Changing a nanobody against a bacterial addiction module antitoxin

The target, an addiction module antitoxin or one domain of it: MTCYKVELKKSAEKSLLKLPKPVIAKVIDLLQGLVHEPRPSGCKKLTGSTNTYRIRTGDYRVVYSIFDDVLVIDVIKIGHRKEIYKY

The starting binder, a 120-residue nanobody: QLQLVESGGGLVQAGGSLRLSCTASGRAYSMGWFRQGPGKEREFVARIYIRIDYAYYADSVKGRFTISRDNAKNTLYLQMNSLKSEDTAVYYCAATTGRYVAITEGDASWGKGTRVTVSS

A model of the two together, with the target as the first chain:
Amino acid sequence: MTCYKVELKKSAEKSLLKLPKPVIAKVIDLLQGLVHEPRPSGCKKLTGSTNTYRIRTGDYRVVYSIFDDVLVIDVIKIGHRKEIYKY
Amino acid sequence: QLQLVESGGGLVQAGGSLRLSCTASGRAYSMGWFRQGPGKEREFVARIYIRIDYAYYADSVKGRFTISRDNAKNTLYLQMNSLKSEDTAVYYCAATTGRYVAITEGDASWGKGTRVTVSS
């Protein structure tokens, strides 16, 4: 069974701490799913990237990079869709 | 690697309660409990993300088990109430030091386990 190591970068963790608790729960559930399924239904590859994706839960988006050769996912940004579109 | 020492296991009648403890040798980012029943694979029980103060439970234990932590002592607790025979297992403490979303076998430190037996 393929398991990815899903790591939160410091900036993503800081953003997660600011979210309402129900949103934290939904984001954590989404991120736990990436351990076994790095490209779940609804994810989109960012234009111009080789390995960076976004996926959403409600009005929030998560940006993460997949490194298939080492089975690592770096979660780099979490935020409200209106704010995250600039990054 | 963190060293993890569990305690508090024992024999208890169905409907009873036990509190498990796990002391870690250093700081962890997240800690959790897993269990392995007779003839079964190890399964997730509960996890706490220390910095975001968020606890997550397997459906089979929600409402009956409570995970908590004493940060000053680097000690994780699992309060198990309303125990059922299905809860009989060896309970393992696990911890990670990295900012990992999940506790996986390859990236976690594991304790040796403490046995819980629930009799009818």

The site joins a target strand, K5 to L8, with a helical surface that includes E13, L17, I24, A25, I28 and Q32. At the start, binder residues 99 to 101 run along the strand, while binder Y29, Y49, R51, I52, Y54 and Y56 face the helices. Numbering is sequential along each chain and follows no antibody scheme. All structures and binding outcomes here are computed predictions, with nothing measured in the lab. Each design makes one change to the best design so far and is compared with it.

Design 1. Is Y100S likely to improve, impair or maintain binding?

Result: It is predicted to impair binding. Binder Y100 rests against K5 and E7 on the target strand, whereas serine only grazes them and V6. The short side chain probably covers too little of this surface, and the change is dropped.

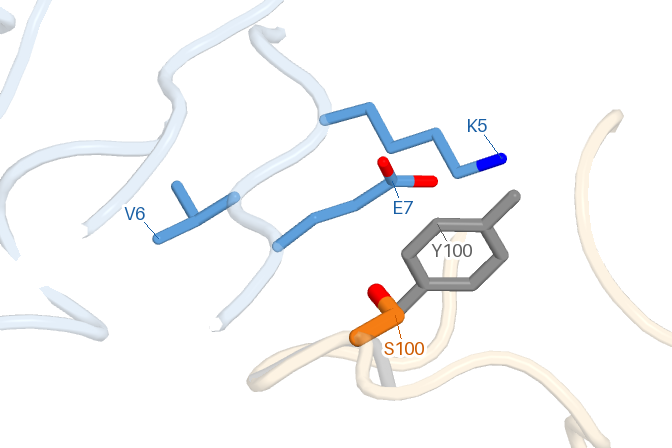
Y100S beside target K5, V6 and E7, with the old side chain in gray, the new one in orange and target residues in blue. Here and below, any dashes link polar atoms that lie close in one sampled model; the text counts only contacts that most of the models share.

Design 2. How would you characterise the effect of V101P on binding?

Result: Very unfavourable, as predicted binding suffers greatly. Binder V101 forms a backbone hydrogen bond with target V6 and nestles against V6, L31 and Q32. With proline, the binder cannot be placed reliably. Proline lacks an amide hydrogen and restricts the backbone, so it may disrupt pairing with the strand. V101 stays.

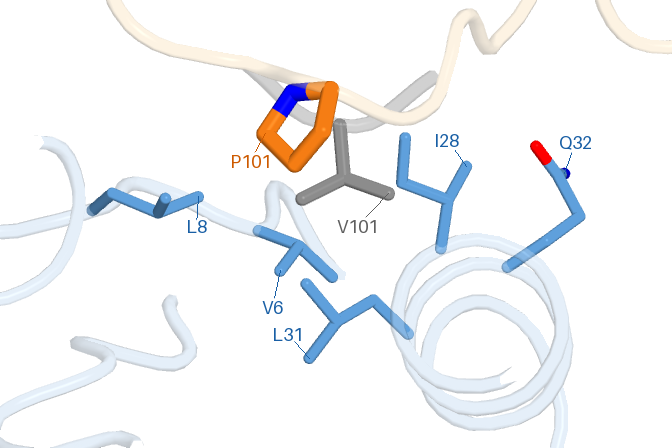
V101P among target V6, L8, I28, L31 and Q32.

Design 3. What does I52F do to affinity for the target?

Result: It leaves predicted affinity about the same. Binder I52 touches L17 on the target's helical surface, and the larger phenylalanine also reaches E13 and L16. The wider contact brings no clear gain, so the starting sequence remains the best design so far.

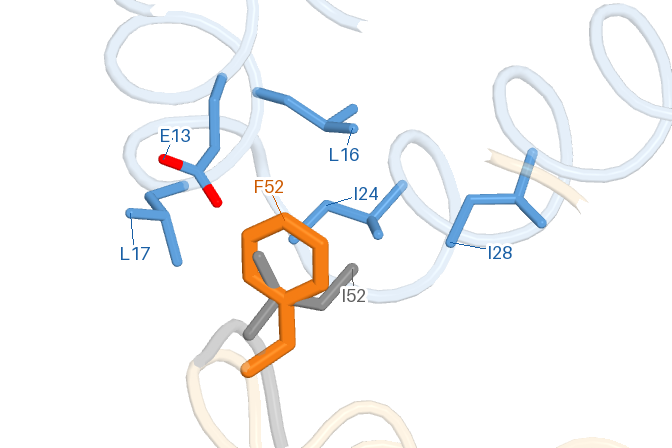
I52F with target E13, L16, L17, I24 and I28.

Design 4. Would you expect R99D to improve, impair or maintain binding?

Result: It is expected to impair binding severely. Binder R99 hydrogen-bonds to the backbone of target L8 and lies along L8, K10 and E13. The aspartate variant has no dependable modelled position. Its short side chain probably cannot span this surface, and its negative charge may repel target E13. R99 is kept.

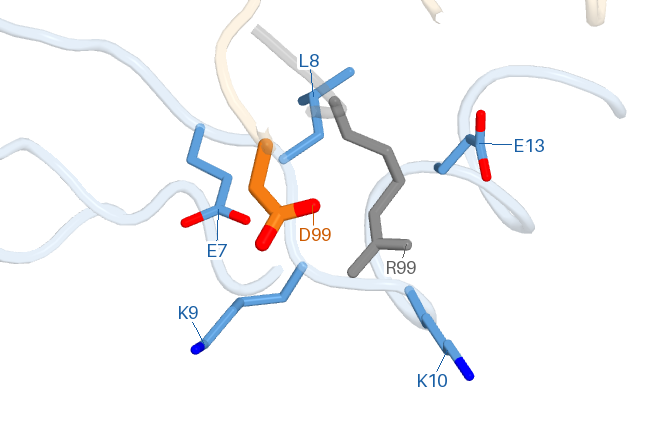
R99D laid onto the earlier design's pose, with target E7, L8, K9, K10 and E13.

Design 5. What is the effect of A102Y on binding to the target?

Result: Strongly unfavourable in the prediction. Binder A102 only brushes target V35, and with tyrosine the arrangement of the complex becomes uncertain. A light contact need not mean spare room, and a bulky ring may not fit so close to the paired backbones. Alanine stays.

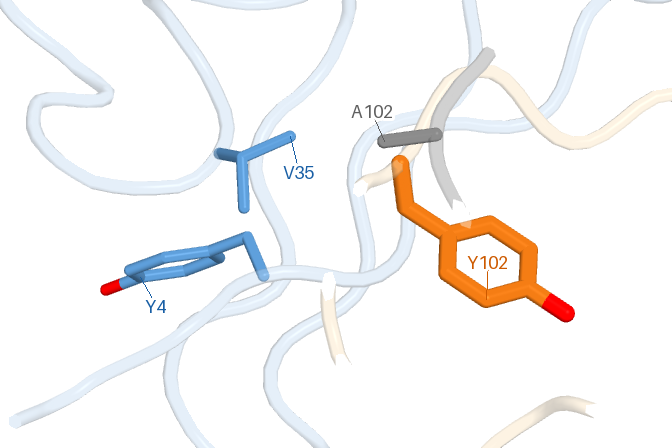
A102Y near target Y4 and V35.

Design 6. What happens to affinity with Y54D?

Result: Predicted affinity falls sharply. The ring of binder Y54 covers target A25 and I28, a nonpolar helical patch. Aspartate yields no trustworthy pose, plausibly because a small charged group is costly to bury there and replaces little of the ring's surface. The change is discarded.

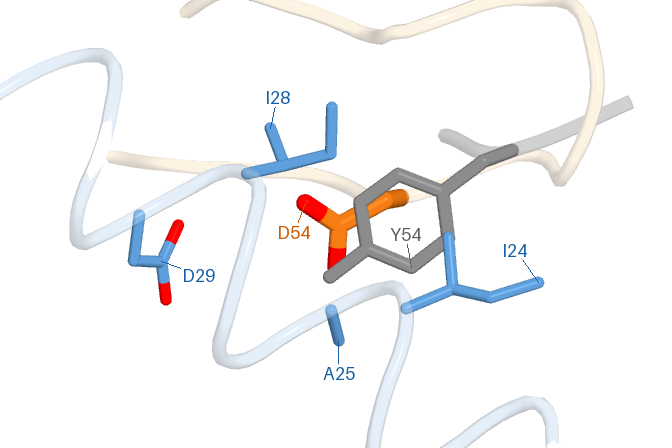
Y54D with target I24, A25, I28 and D29.

Design 7. Is Y29M likely to improve, impair or maintain binding?

Result: Modelled binding is impaired. Binder Y29 both leans on target E13 and hydrogen-bonds to it. With methionine, the binder's placement is unclear. Methionine has no hydroxyl to offer the glutamate, which may explain the decline. Y29 remains.

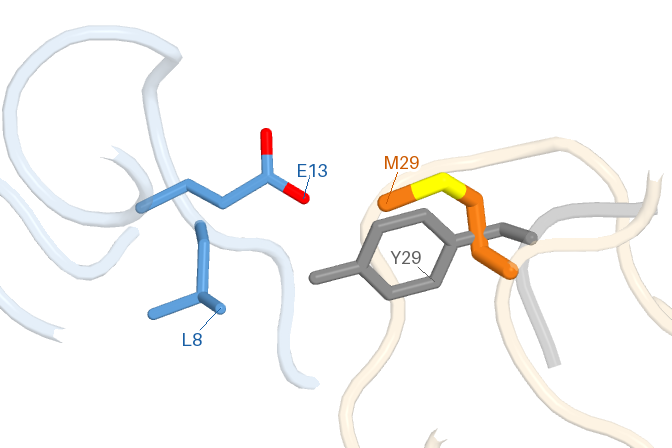
Y29M beside target L8 and E13.

Design 8. How would you characterise the effect of Y100I on binding?

Result: Very favourable, as predicted binding improves greatly. Isoleucine touches target K5 and E7 just as tyrosine does, so the differences lie around it. Binder A102 gains a backbone hydrogen bond to target V6 and settles against V6 and Q32. Meanwhile, binder Y56 and V101 lose their packing against target Q32, as does binder D107 against target K5.

Isoleucine branches close to the backbone and favours an extended strand. It may therefore help the binder pair further along the target strand while keeping the coverage that serine loses. Y100I is carried forward in the new best design so far.

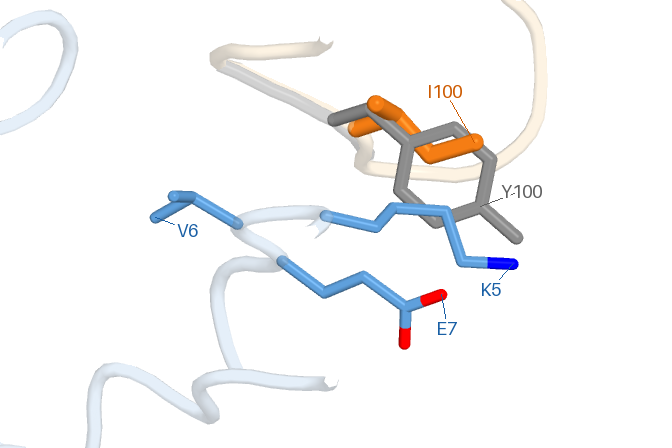
Y100I alongside target K5, V6 and E7.

Design 9. What does Y54N do to affinity for the target?

Result: It greatly reduces predicted affinity. In the best design so far, binder Y54 covers target I24, A25 and I28, but asparagine merely skims K21 and I24. Binder A102 also loses its backbone bond to target V6. New contacts, including a salt bridge from binder R47 to target D29, do not compensate. A small polar group seems ill suited to this patch even without a charge, and Y54 stays.

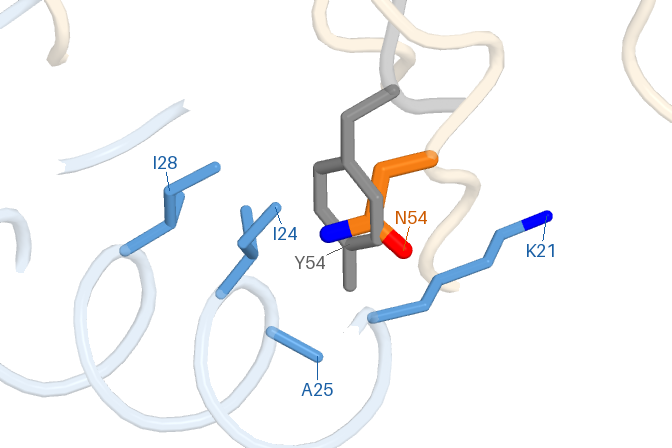
Y54N with target K21, I24, A25 and I28.

Design 10. Would you expect G106A to improve, impair or maintain binding?

Result: It is predicted to impair binding greatly. Neither glycine nor alanine at binder position 106 keeps a consistent contact with the target. Elsewhere, binder I103 leaves target K5 and binder R99 picks up target K9. These contacts do not readily explain so large a loss, though the loop may need a backbone shape that glycine adopts more easily. G106 is retained.

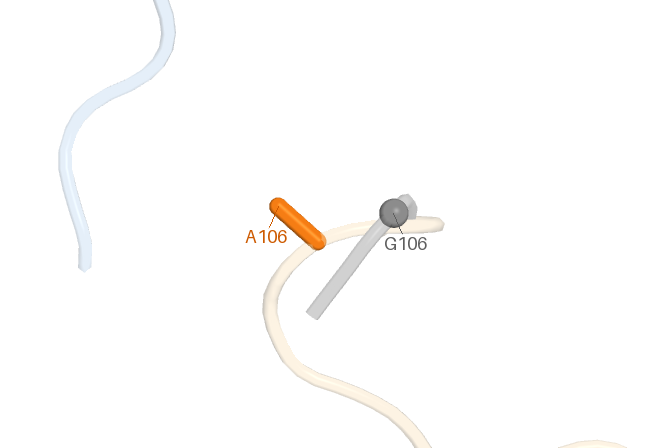
G106A with the old binder laid onto the new pose and no target residue close enough to draw.

Design 11. What is the effect of I52F on binding now that the binder carries I100?

Result: Strongly unfavourable in the prediction. Binder I52 here meets target L16, L17 and I24, and phenylalanine adds L8, E13 and I28. However, binder Y54 loses target I24, and binder A102 loses both its backbone bond to target V6 and its contact with Q32. The ring may crowd the fit that comes with I100, although the starting interface tolerates it. The same change can thus fare differently in different backgrounds. I52 stays.

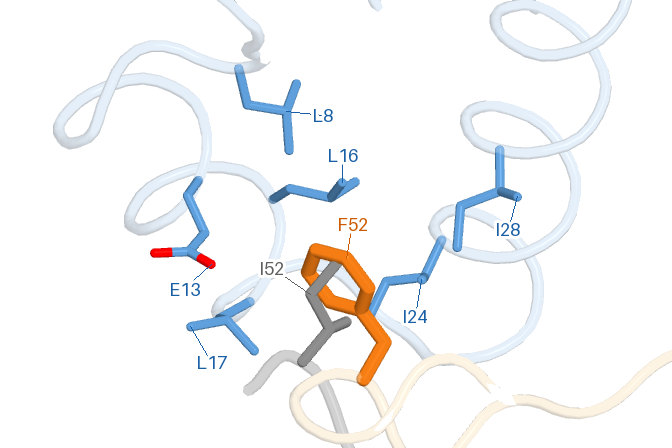
I52F among target L8, E13, L16, L17, I24 and I28.

Design 12. What happens to affinity with R51K?

Result: Computed affinity drops steeply. Binder R51 lies against target E13 and forms a salt bridge with it, and lysine does both too, so the local contacts do not explain the drop. Further away, binder A102 loses its backbone bond to target V6, and binder I103 loses target K5. Arginine's longer reach and broad charged tip may position the binder in a way lysine cannot. R51 is kept.

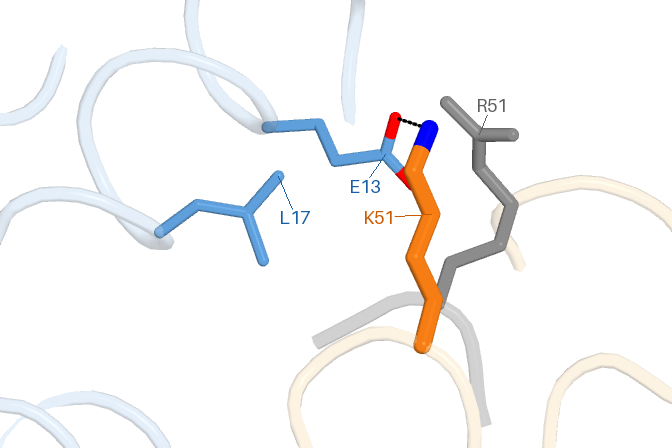
R51K beside target E13 and L17.

Design 13. Is R51M likely to improve, impair or maintain binding?

Result: Modelled binding is severely impaired. Methionine is long and flexible but uncharged, so it cannot reproduce the salt bridge from binder R51 to target E13. No reliable complex emerges, which leaves the missing charge as a plausible cause only. The change is dropped.

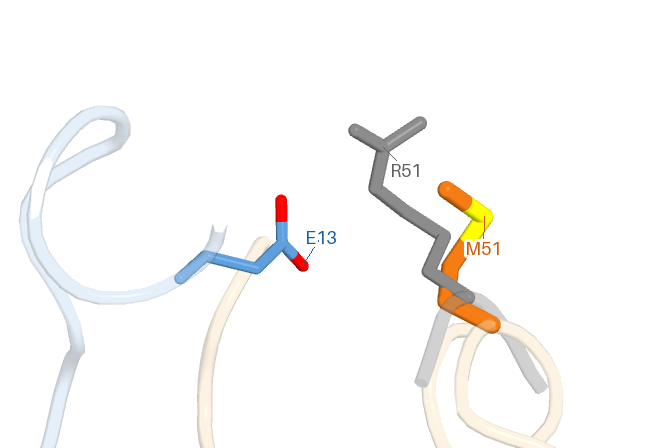
R51M beside target E13.

Design 14. How would you characterise the effect of R51W on binding?

Result: Very unfavourable, with a large loss in predicted binding. Tryptophan rests on target L17 and gives up arginine's contact and salt bridge with E13. Binder A102 comes away from target V6, and binder R47 replaces Y56 in hydrogen-bonding to target Q32. Together, the substitutions suggest that this position needs both the charge and the shape of arginine, which stays.

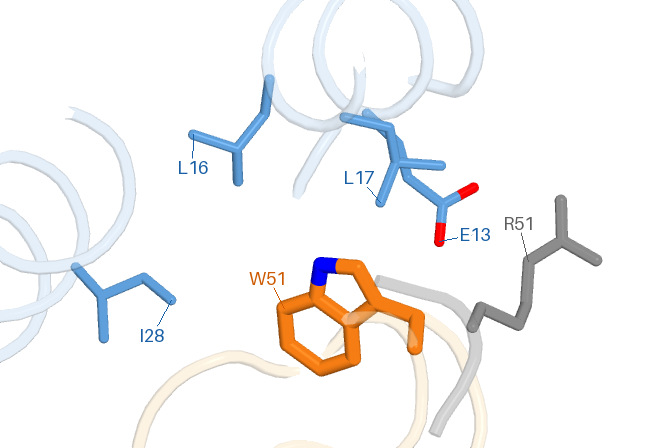
R51W with target E13, L16, L17 and I28.

Design 15. What does Y54W do to affinity for the target?

Result: It lowers expected affinity a great deal. Of the target residues under binder Y54, tryptophan keeps A25 but loses I24 and I28. Binder I52 also loses target L16, and the backbone bond from binder A102 to target V6 disappears. Being aromatic is apparently not enough, perhaps because the larger ring system cannot seat as tyrosine does. Y54 remains.

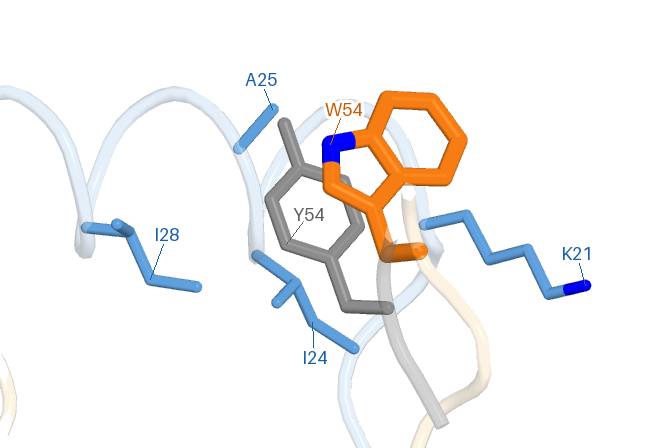
Y54W near target K21, I24, A25 and I28.

Design 16. Would you expect Y54E to improve, impair or maintain binding?

Result: It is expected to impair binding greatly. Where binder Y54 sits over target I24, A25 and I28, glutamate leaves the pose unresolved. It is longer than aspartate but probably has the same difficulty, bringing a charge to a nonpolar surface. The change is discarded.

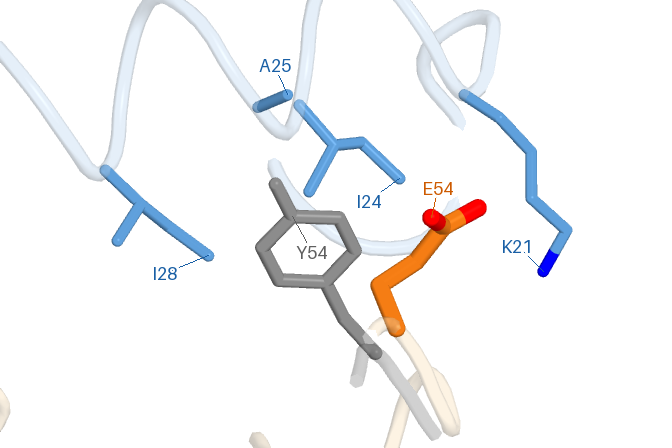
Y54E with target K21, I24, A25 and I28.

Design 17. What is the effect of Y29F on binding to the target?

Result: Strongly unfavourable, as computed binding suffers heavily. Phenylalanine still touches target E13 and adds L8, but it cannot make tyrosine's hydrogen bond to E13. Binder R51 loses its packing against target E13, binder Y54 loses target I24, and binder A102 loses its backbone bond to target V6. Along with Y29M, this suggests that the hydroxyl helps anchor the binder. Y29 stays.

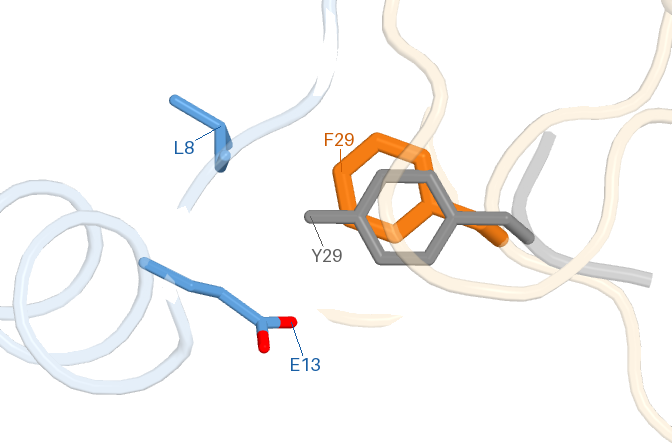
Y29F beside target L8 and E13.

Design 18. What does T104D do to affinity for the target?

Result: It raises predicted affinity. Threonine and aspartate at binder position 104 both touch C3 in a target loop, so the contacts do not explain the gain. A negative charge may suit this lysine-rich target, but no new salt bridge appears. T104D is carried forward.

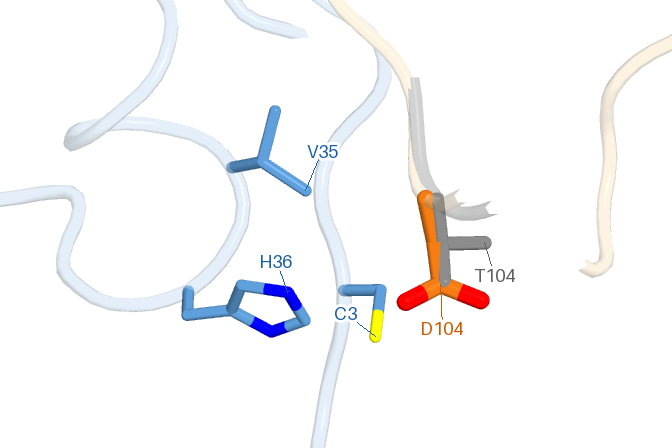
T104D near target C3, V35 and H36.

The best design overall carries Y100I and T104D. Its predicted binding is far better than that of the start, and its interface is modelled with confidence.

Its sequence: QLQLVESGGGLVQAGGSLRLSCTASGRAYSMGWFRQGPGKEREFVARIYIRIDYAYYADSVKGRFTISRDNAKNTLYLQMNSLKSEDTAVYYCAATTGRIVAIDEGDASWGKGTRVTVSS

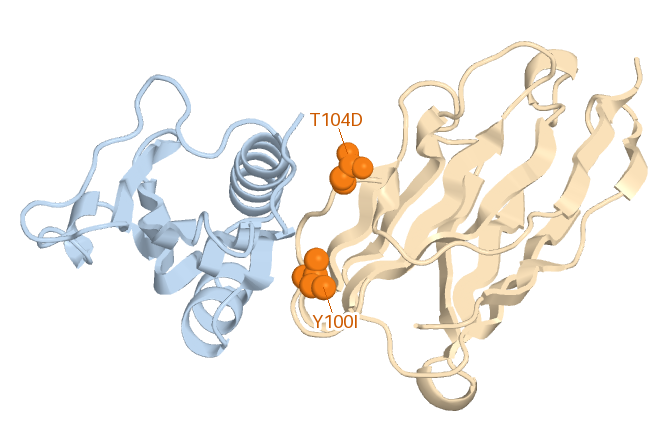
The whole final complex, with the target in pale blue, the binder in pale orange and the changed side chains, I100 and D104, as orange spheres.

Along the target strand, the predictions favour a binder that pairs backbone to backbone, with binder R99 meeting target L8 and binder V101 and A102 meeting target V6. The A102 bond appears with Y100I and vanishes in many poorer designs, even when the change lies elsewhere. In this binder loop, the preferred residues are a long, positive arginine at 99, branched isoleucine and valine at 100 and 101, a small alanine at 102, aspartate at 104 and glycine at 106.

On the helical surface, the predictions favour the hydroxyl of binder Y29 and the charged tip of R51 for target E13. They also favour binder I52 against target L16 and L17, and the ring of binder Y54 over target I24, A25 and I28. Binder Y49 and Y56 hydrogen-bond to target Q32, though no change tests them.

In the binder, the predictions argue against an acid at 99, serine at 100, proline at 101, added bulk at 52, 102 or 106, and small polar or acidic residues at 54. Even the conservative changes R51K, Y29F and Y54W are predicted to cost a great deal, so this target appears to demand particular side-chain shapes as well as suitable chemistry.